# Side chain by side chain: a nanobody against a restriction-modification specificity protein

The target is a type I restriction modification DNA specificity domain-containing protein from Enterobacterales, and the sequence used may be just one domain of it. The site is largely helical and rich in charged residues, with loops contributing at several points.

Target sequence: MKISIPLPSLSEQKKIAYEEGIKENMRKLQDNLSAPVIDTGSEINVAGFSDKHLLTEENGWEPPAGELIDAWFTQFKRAFPEYNSDKKLGYLLGMVGSNTDRRIRTFRTGERPIPYGVWRRFLVITGRVNQEILEVKGFFVD

Starting nanobody: QVQLVESGGGLVQAEGSLRLSCLVSGDIDDIYIMGWYRQAPGKQREFVARITSAGVTTYADSVRGRFTISKDNSKKTLYLQMGSLQPEDTAVYYCRLSDDIEYWGQGTQVTVSS

A model of the two together, with the target as the first chain:
């Protein structure tokens, strides 16, 4: 007796792949609960700075002061040797290009405000905020 | 090897003045941010003032108008001119230099008596 499992249609294969991606993301999110607690020490008193940089953009977000960026980026680079430069940190935060290190430095000096998306990614990977979950409005068929 | 050595601390009466110096020695070419921080007993280290390579200065609200940060690039020296000192300014003052990594001095004690 021959037993065969029919292959799903191409549309069904894409849906199955999407579902498996969701399951993997749920596992990763659960794994994040076990991330190490890193004691940043007493290098800076955060109470002296606005906390509006923790808000989402729709809730009145404002970029952090350069002093805060500098302190928190420095702490991160010290804690994670694989990201121990502004260039490597910038790539981790989704920046690209040969000027990534200079752009990070302009955020640390306060010359340019850090973009919401770059800062938000930093907040997420350091456990300060949860990831934003976007609503899927629909699956468009091509 | 980069080293930061603070000097100029001491005991001073309220309303007095002090000038702190931080000498940067060692092989470092690109200094983007230099600053002063302070730590009083039992408290977290707090920001006091900083200066960027472009000469832009920023101050904590508690010292604005009383303290002035400056630098002399030819002497590789950072300064903090402290005026109108109050007992609340009593702390160990640290020099910080920030490149890709950060460097700290060992600190200099400032004590302001009433």

All structures and outcomes here were computed, and none of the predicted effects on binding has been checked by experiment. Residues are numbered sequentially along each chain, not by an antibody scheme.

In the starting model, the nanobody's three binding loops, CDR1 to CDR3, faced acidic target residues such as Glu67 and Asp70 and basic ones such as Lys77, Arg78, Arg105 and Arg108. Each mutant was built from, and compared with, the best design so far, called the current lead.

## Glutamate 102 to tyrosine

Changing glutamate 102 to tyrosine in CDR3 was predicted to weaken binding. The glutamate had rested against the target's Thr74 and formed a salt bridge with Arg78, despite lying near the acidic Glu43. Tyrosine cannot supply that charge pairing, which may explain the loss, although the mutant could not be placed reliably on the target.

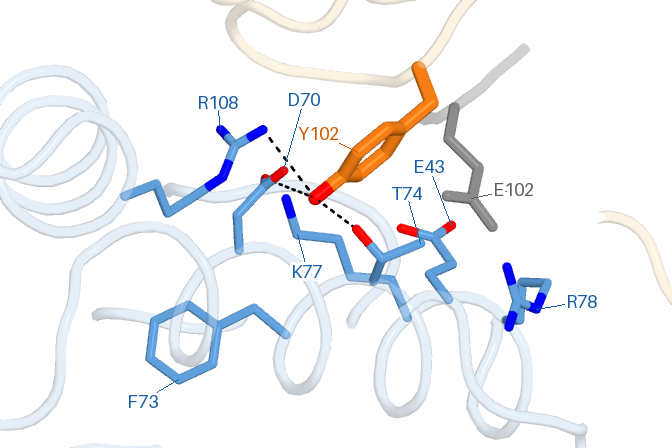
Glutamate 102 to tyrosine, with the old side chain in gray, the new one in orange and target residues, including Glu43, Thr74 and Arg78, in blue. Only one of the repeated predictions is pictured each time, with dashes for its possible hydrogen bonds; the discussion ignores those that don't recur across predictions.

## Serine 98 to glutamate

Substituting serine 98 to glutamate, also in CDR3, gave a poorer predicted binder. The serine had hydrogen-bonded to the target's Asp70 and Arg108. The mutant's binding mode was uncertain, but a longer, acidic side chain could both crowd this spot and repel Asp70.

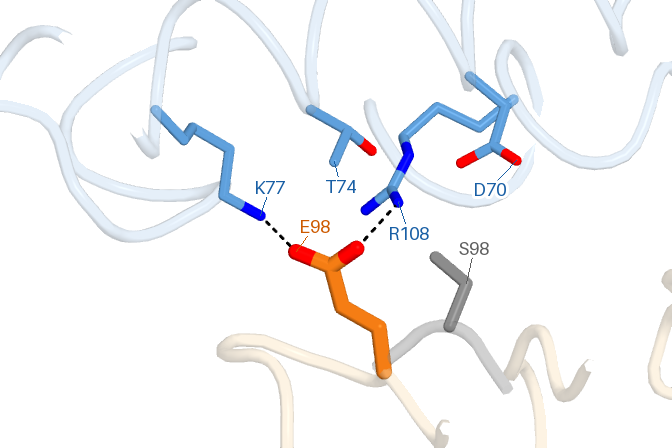
Serine 98 to glutamate, with the target's Asp70, Thr74, Lys77 and Arg108.

## Isoleucine 33 to threonine

With isoleucine 33 to threonine in CDR1, predicted affinity stayed about level. Isoleucine had lain against the target's Asp70, Arg108 and Thr109, whereas the smaller threonine reached only Thr109. The nanobody's Arg50 also lost its salt bridge to Glu67, but its Asp29 gained bridges to Arg102 and Arg105, perhaps compensating. The substitution was not kept.

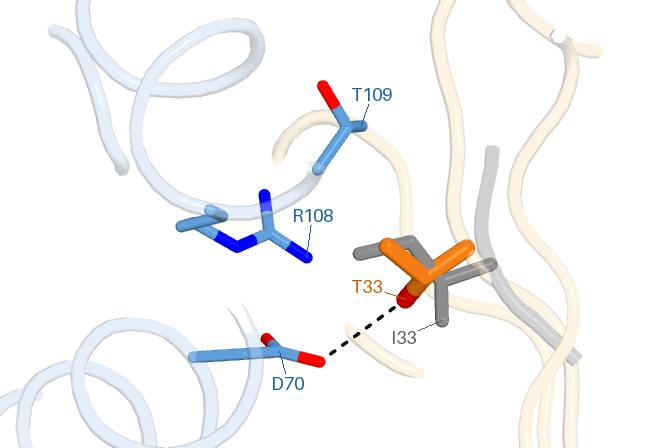
Isoleucine 33 to threonine, with the target's Asp70, Arg108 and Thr109.

## Arginine 96 to glycine

Predicted affinity fell sharply with arginine 96 to glycine. This CDR3 arginine had made a salt bridge with the target's Asp70 and a hydrogen bond with Thr74. Glycine offers neither and makes a backbone more flexible, either of which could explain why no dependable complex emerged.

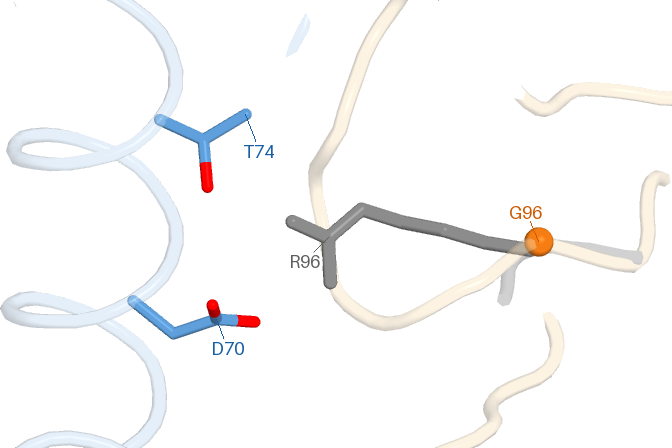
Arginine 96 to glycine, laid onto the earlier design's pose, with the target's Asp70 and Thr74.

## Serine 98 to arginine

The serine 98 to arginine mutant was far inferior by the score, and its position on the target was unresolved. Arginine might in principle pair with the target's Asp70, but it would also bring bulk and positive charge beside Arg108, serine's other partner. With both charges now faring poorly, size looked the likelier problem.

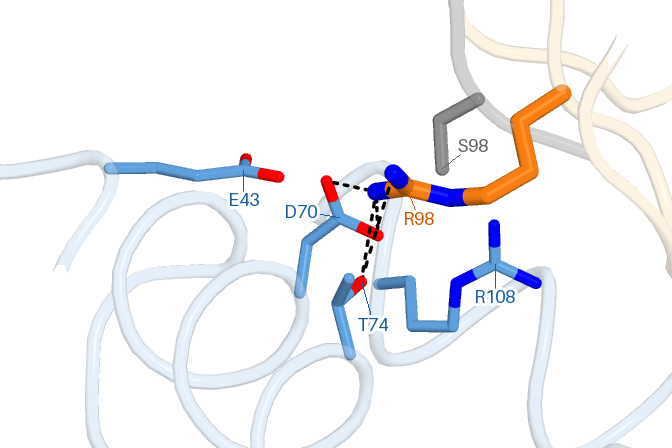
Serine 98 to arginine, with the target's Glu43, Asp70, Thr74 and Arg108.

## Aspartate 99 to glutamate

Changing aspartate 99 to glutamate in CDR3 left predicted binding essentially unchanged. Both residues hydrogen-bonded to the target's Arg108 through their backbone, a contact that need not depend on side-chain length. The current lead kept its aspartate.

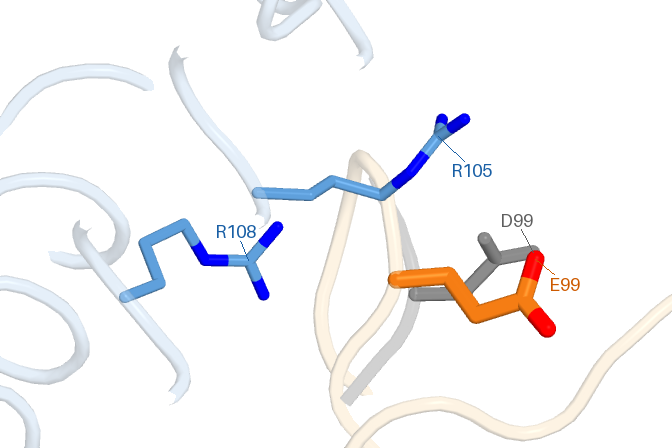
Aspartate 99 to glutamate, with the target's Arg105 and Arg108.

## Threonine 52 to arginine, glutamate 102 to threonine

Together, threonine 52 to arginine and glutamate 102 to threonine were predicted to weaken binding greatly. The first put a long, charged residue in CDR2 where a compact one had met the target's Thr109. The second removed the acid that paired with Arg78. The modelled arrangement was unreliable, and the loss could not be assigned to either substitution.

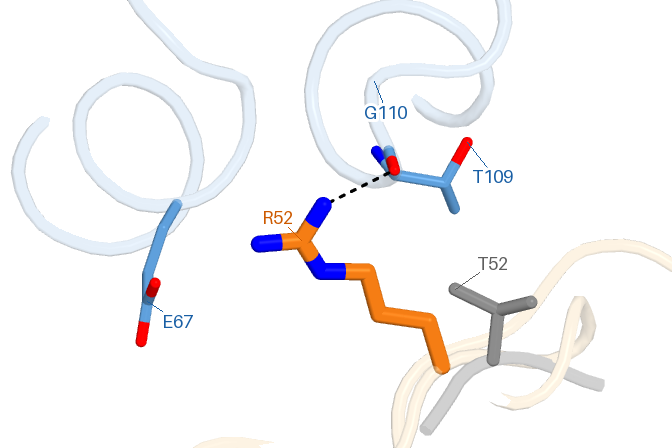
Threonine 52 to arginine, with the target's Glu67, Thr109 and Gly110.

## Glutamate 102 to lysine

Reversing a charge, glutamate 102 to lysine, produced a much poorer predicted binder with no well-defined placement. Lysine might have suited the target's Glu43, but it would turn the attraction to Arg78 into repulsion. The basic neighbors of this position probably mattered more than the acidic one.

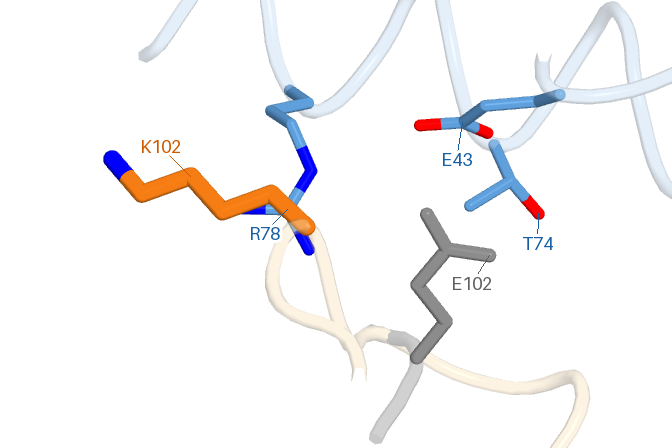
Glutamate 102 to lysine, laid onto the earlier design's pose, with the target's Glu43, Thr74 and Arg78.

## Arginine 50 to tyrosine, aspartate 100 to tyrosine

Combining arginine 50 to tyrosine with aspartate 100 to tyrosine decreased predicted affinity steeply. In CDR2, Arg50 had formed a salt bridge with the target's Glu67 and hydrogen bonds to the backbone of Arg108 and Thr109. In CDR3, Asp100 had contacted the target's Lys77, Ser85 and Asp86. Aromatic rings could disrupt either polar network, but the mutant gave no trustworthy structure and the effects were inseparable.

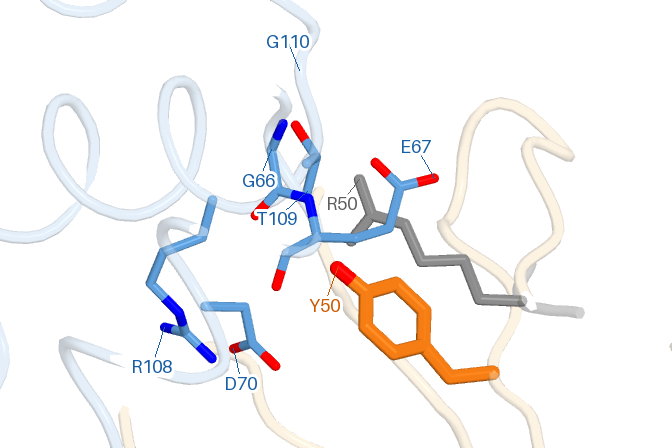
Arginine 50 to tyrosine, with target residues including Glu67, Asp70, Arg108 and Thr109.

## Isoleucine 33 to tyrosine

The isoleucine 33 to tyrosine mutant was markedly inferior by the score. It did not settle convincingly on the target, plausibly because the space between the target's Asp70, Arg108 and Thr109 accepted a compact, branched side chain but not a large ring.

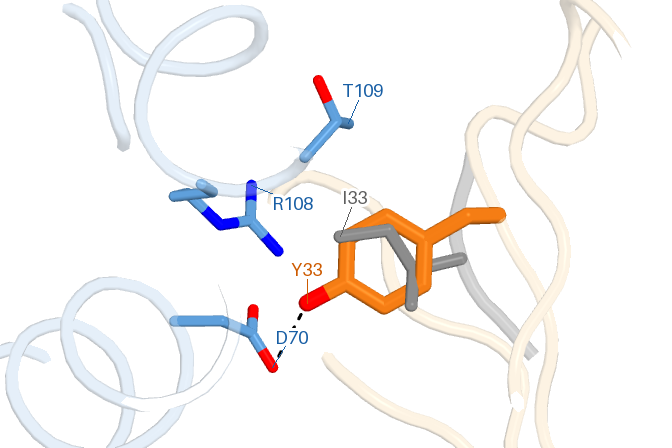
Isoleucine 33 to tyrosine, with the target's Asp70, Arg108 and Thr109.

## Aspartate 29 to serine

Predicted affinity increased with aspartate 29 to serine in CDR1, and this mutant became the current lead. Neither residue touched the target consistently, so local contacts did not explain the gain. The differences appeared in the nanobody's framework: Tyr37 met the target's Ile44, Phe47 met its Phe49, and Arg45 formed a backbone hydrogen bond with its Asn45.

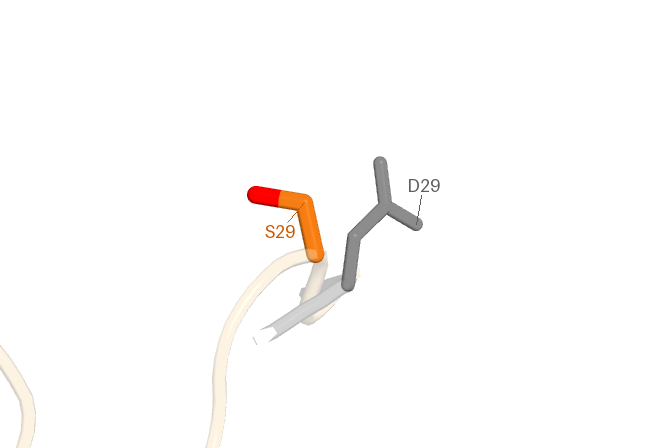
Aspartate 29 to serine, with no target residue close enough to be drawn.

## Serine 98 to asparagine

Changing serine 98 to asparagine was predicted to weaken binding severely, and left the binding mode in doubt. Asparagine is neutral and could in principle hydrogen-bond to the target's Asp70 and Arg108 as serine did. Its result suggested that even modest extra bulk was too much.

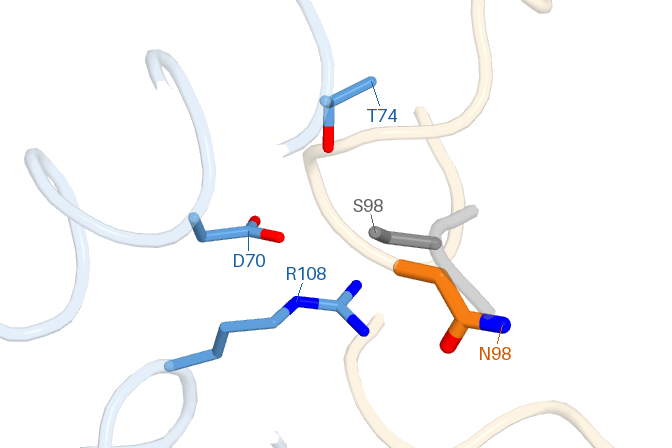
Serine 98 to asparagine, laid onto the earlier design's pose, with the target's Asp70, Thr74 and Arg108.

## Glutamate 102 to tyrosine, on the Ser29 background

In this setting, glutamate 102 to tyrosine gave a far poorer predicted binder. Tyrosine lay against the target's Thr74 and Lys77 and hydrogen-bonded to both, but the Arg78 salt bridge was gone and the nanobody shifted. Its Asp30 and Ile31 gained contacts while Tyr32, Tyr37 and Arg45 lost some. The new interactions apparently could not replace the charge pair and the earlier fit.

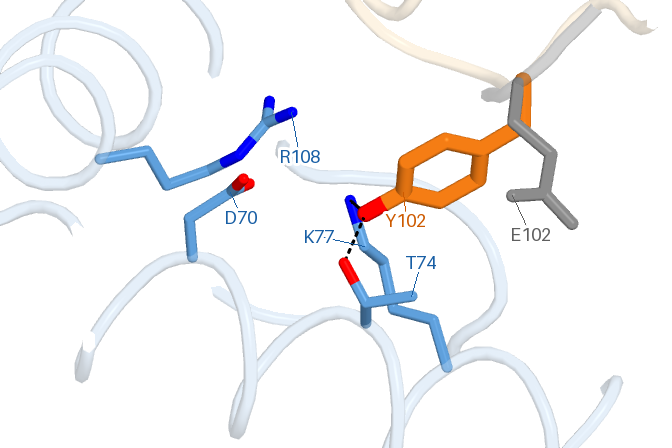
Glutamate 102 to tyrosine, with the old binder laid onto the new pose and the target's Asp70, Thr74, Lys77 and Arg108 drawn.

## Serine 98 to tryptophan

Predicted affinity dropped heavily with serine 98 to tryptophan. No credible complex was obtained, consistent with the largest side chain finding too little room where serine had linked the target's Asp70 and Arg108.

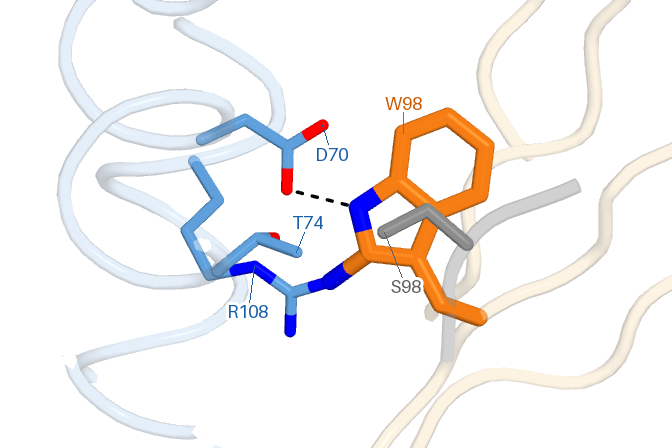
Serine 98 to tryptophan, with the target's Asp70, Thr74 and Arg108.

## Isoleucine 33 to methionine

The isoleucine 33 to methionine mutant was inferior by the score. Methionine still touched the target's Arg108 and Thr109 but no longer Asp70. Threonine had lost that contact too without a net penalty, so shape may be the better explanation: isoleucine and threonine branch near the backbone, whereas methionine is long and flexible.

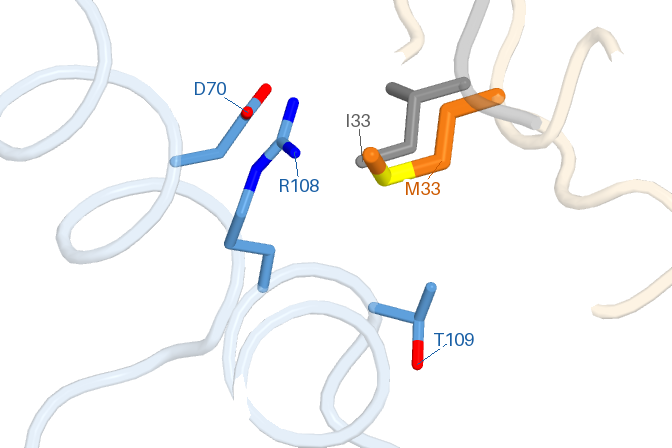
Isoleucine 33 to methionine, with the target's Asp70, Arg108 and Thr109.

## Threonine 58 to serine

Changing threonine 58 to serine in CDR2 was predicted to strengthen binding greatly, making this the current lead. Both residues touched and hydrogen-bonded to the target's Glu67. Elsewhere, the framework traded its contacts with the target's Ile44, Asn45 and Phe49 for Glu43, which met the nanobody's Tyr37 and formed a salt bridge with its Arg45, though Arg45 also neared the like-charged Arg78. Losing a methyl group may have let the nanobody sit differently, but the local contacts did not account for so large a gain.

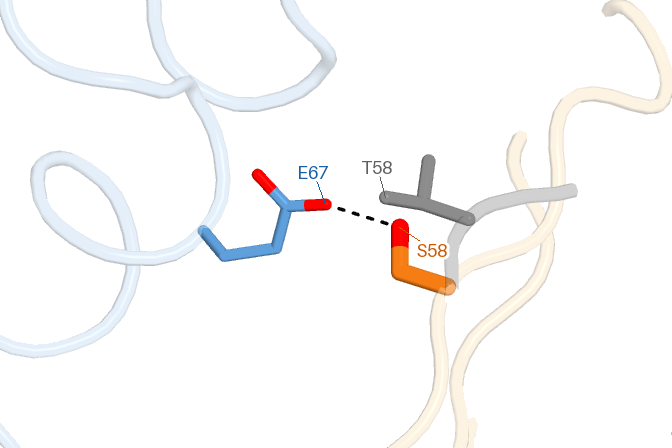
Threonine 58 to serine, with the target's Glu67.

## Valine 56 to isoleucine, aspartate 99 to serine

Pairing valine 56 to isoleucine with aspartate 99 to serine decreased predicted affinity. In CDR2, Ile56 just grazed the target's Glu111, where valine had made no lasting contact, and Ser99 kept the backbone hydrogen bond to Arg108. The framework, however, lost its hold on the target's Glu43 and returned to Asn45 and Phe49. That reversal may explain the decline, but either substitution could have caused it.

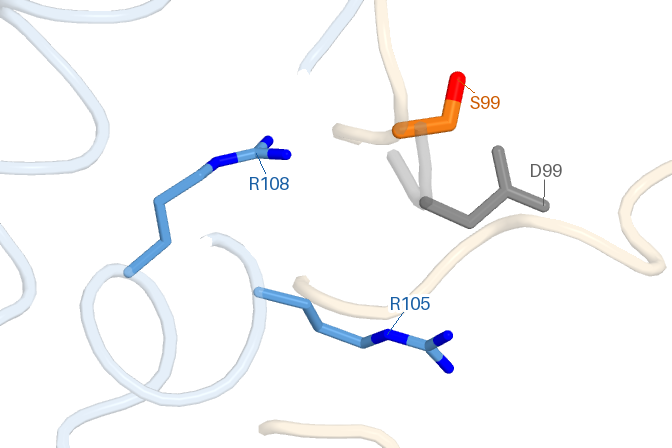
Aspartate 99 to serine, with the target's Arg105 and Arg108.

## Methionine 34 to leucine, serine 98 to alanine

The mutant carrying methionine 34 to leucine and serine 98 to alanine was superior by the score, and both substitutions were kept. Position 34, in CDR1, made no regular target contact before or after. Alanine gave up serine's hydrogen bond to the target's Arg108 and only brushed Asp70, Arg105 and Arg108.

Meanwhile, the nanobody's Asp99 gained a salt bridge to Arg105, and Asp100 gained hydrogen bonds to the backbone of Asp86 and Lys87. Its Arg96 no longer sat near the target's Arg78, although Glu102 lost its bridge to that residue. A smaller residue 98 may have let CDR3 settle more favorably, but neither substitution was tested alone.

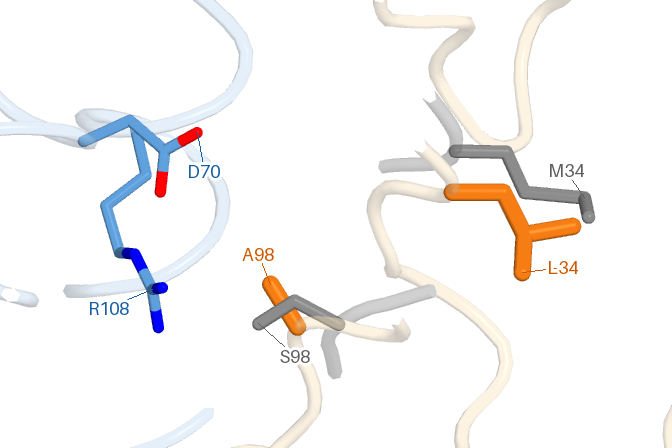
Serine 98 to alanine and methionine 34 to leucine, with the target's Asp70 and Arg108.

## The final design

The overall best design carried aspartate 29 to serine, methionine 34 to leucine, threonine 58 to serine and serine 98 to alanine. It was a far better predicted binder than the starting nanobody, and its interface was modelled with confidence.

Final nanobody: QVQLVESGGGLVQAEGSLRLSCLVSGDISDIYILGWYRQAPGKQREFVARITSAGVTSYADSVRGRFTISKDNSKKTLYLQMGSLQPEDTAVYYCRLADDIEYWGQGTQVTVSS

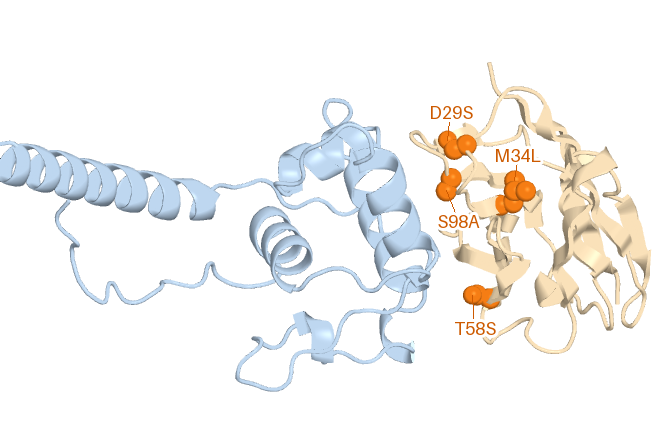
The whole final complex, with the target in pale blue, the nanobody in pale orange and the side chains that differ from the start as orange spheres.

## What this target wants from a binder

The predictions favored matching the site's charges. In the final model, the nanobody's Arg50 and Arg96 paired with the target's Asp70, and framework Arg45 paired with Glu43. The nanobody's acids met the target's bases: Asp30 with Arg102, Asp99 with Arg105, and Glu102 with Lys77 and Arg108. The evidence was firmest for arginine at 96 and for glutamate at 102, where every replacement fared poorly even though its partners varied between models.

Between those charges, the predictions favored compact side chains. Position 33 suited a branched residue against the target's Thr109, position 58 a serine hydrogen-bonded to Glu67, and position 98 something as small as serine or, alongside Leu34, alanine. Serine was also preferred at 29, where it ultimately hydrogen-bonded to the target's Arg105. Thr52 against Thr109 and Asp100 near Asp86 completed the main contacts, though neither was varied alone.

The changes to avoid, by these predictions, were extra bulk at 98, long or aromatic residues at 33, and removal of the charge at 96 or 102.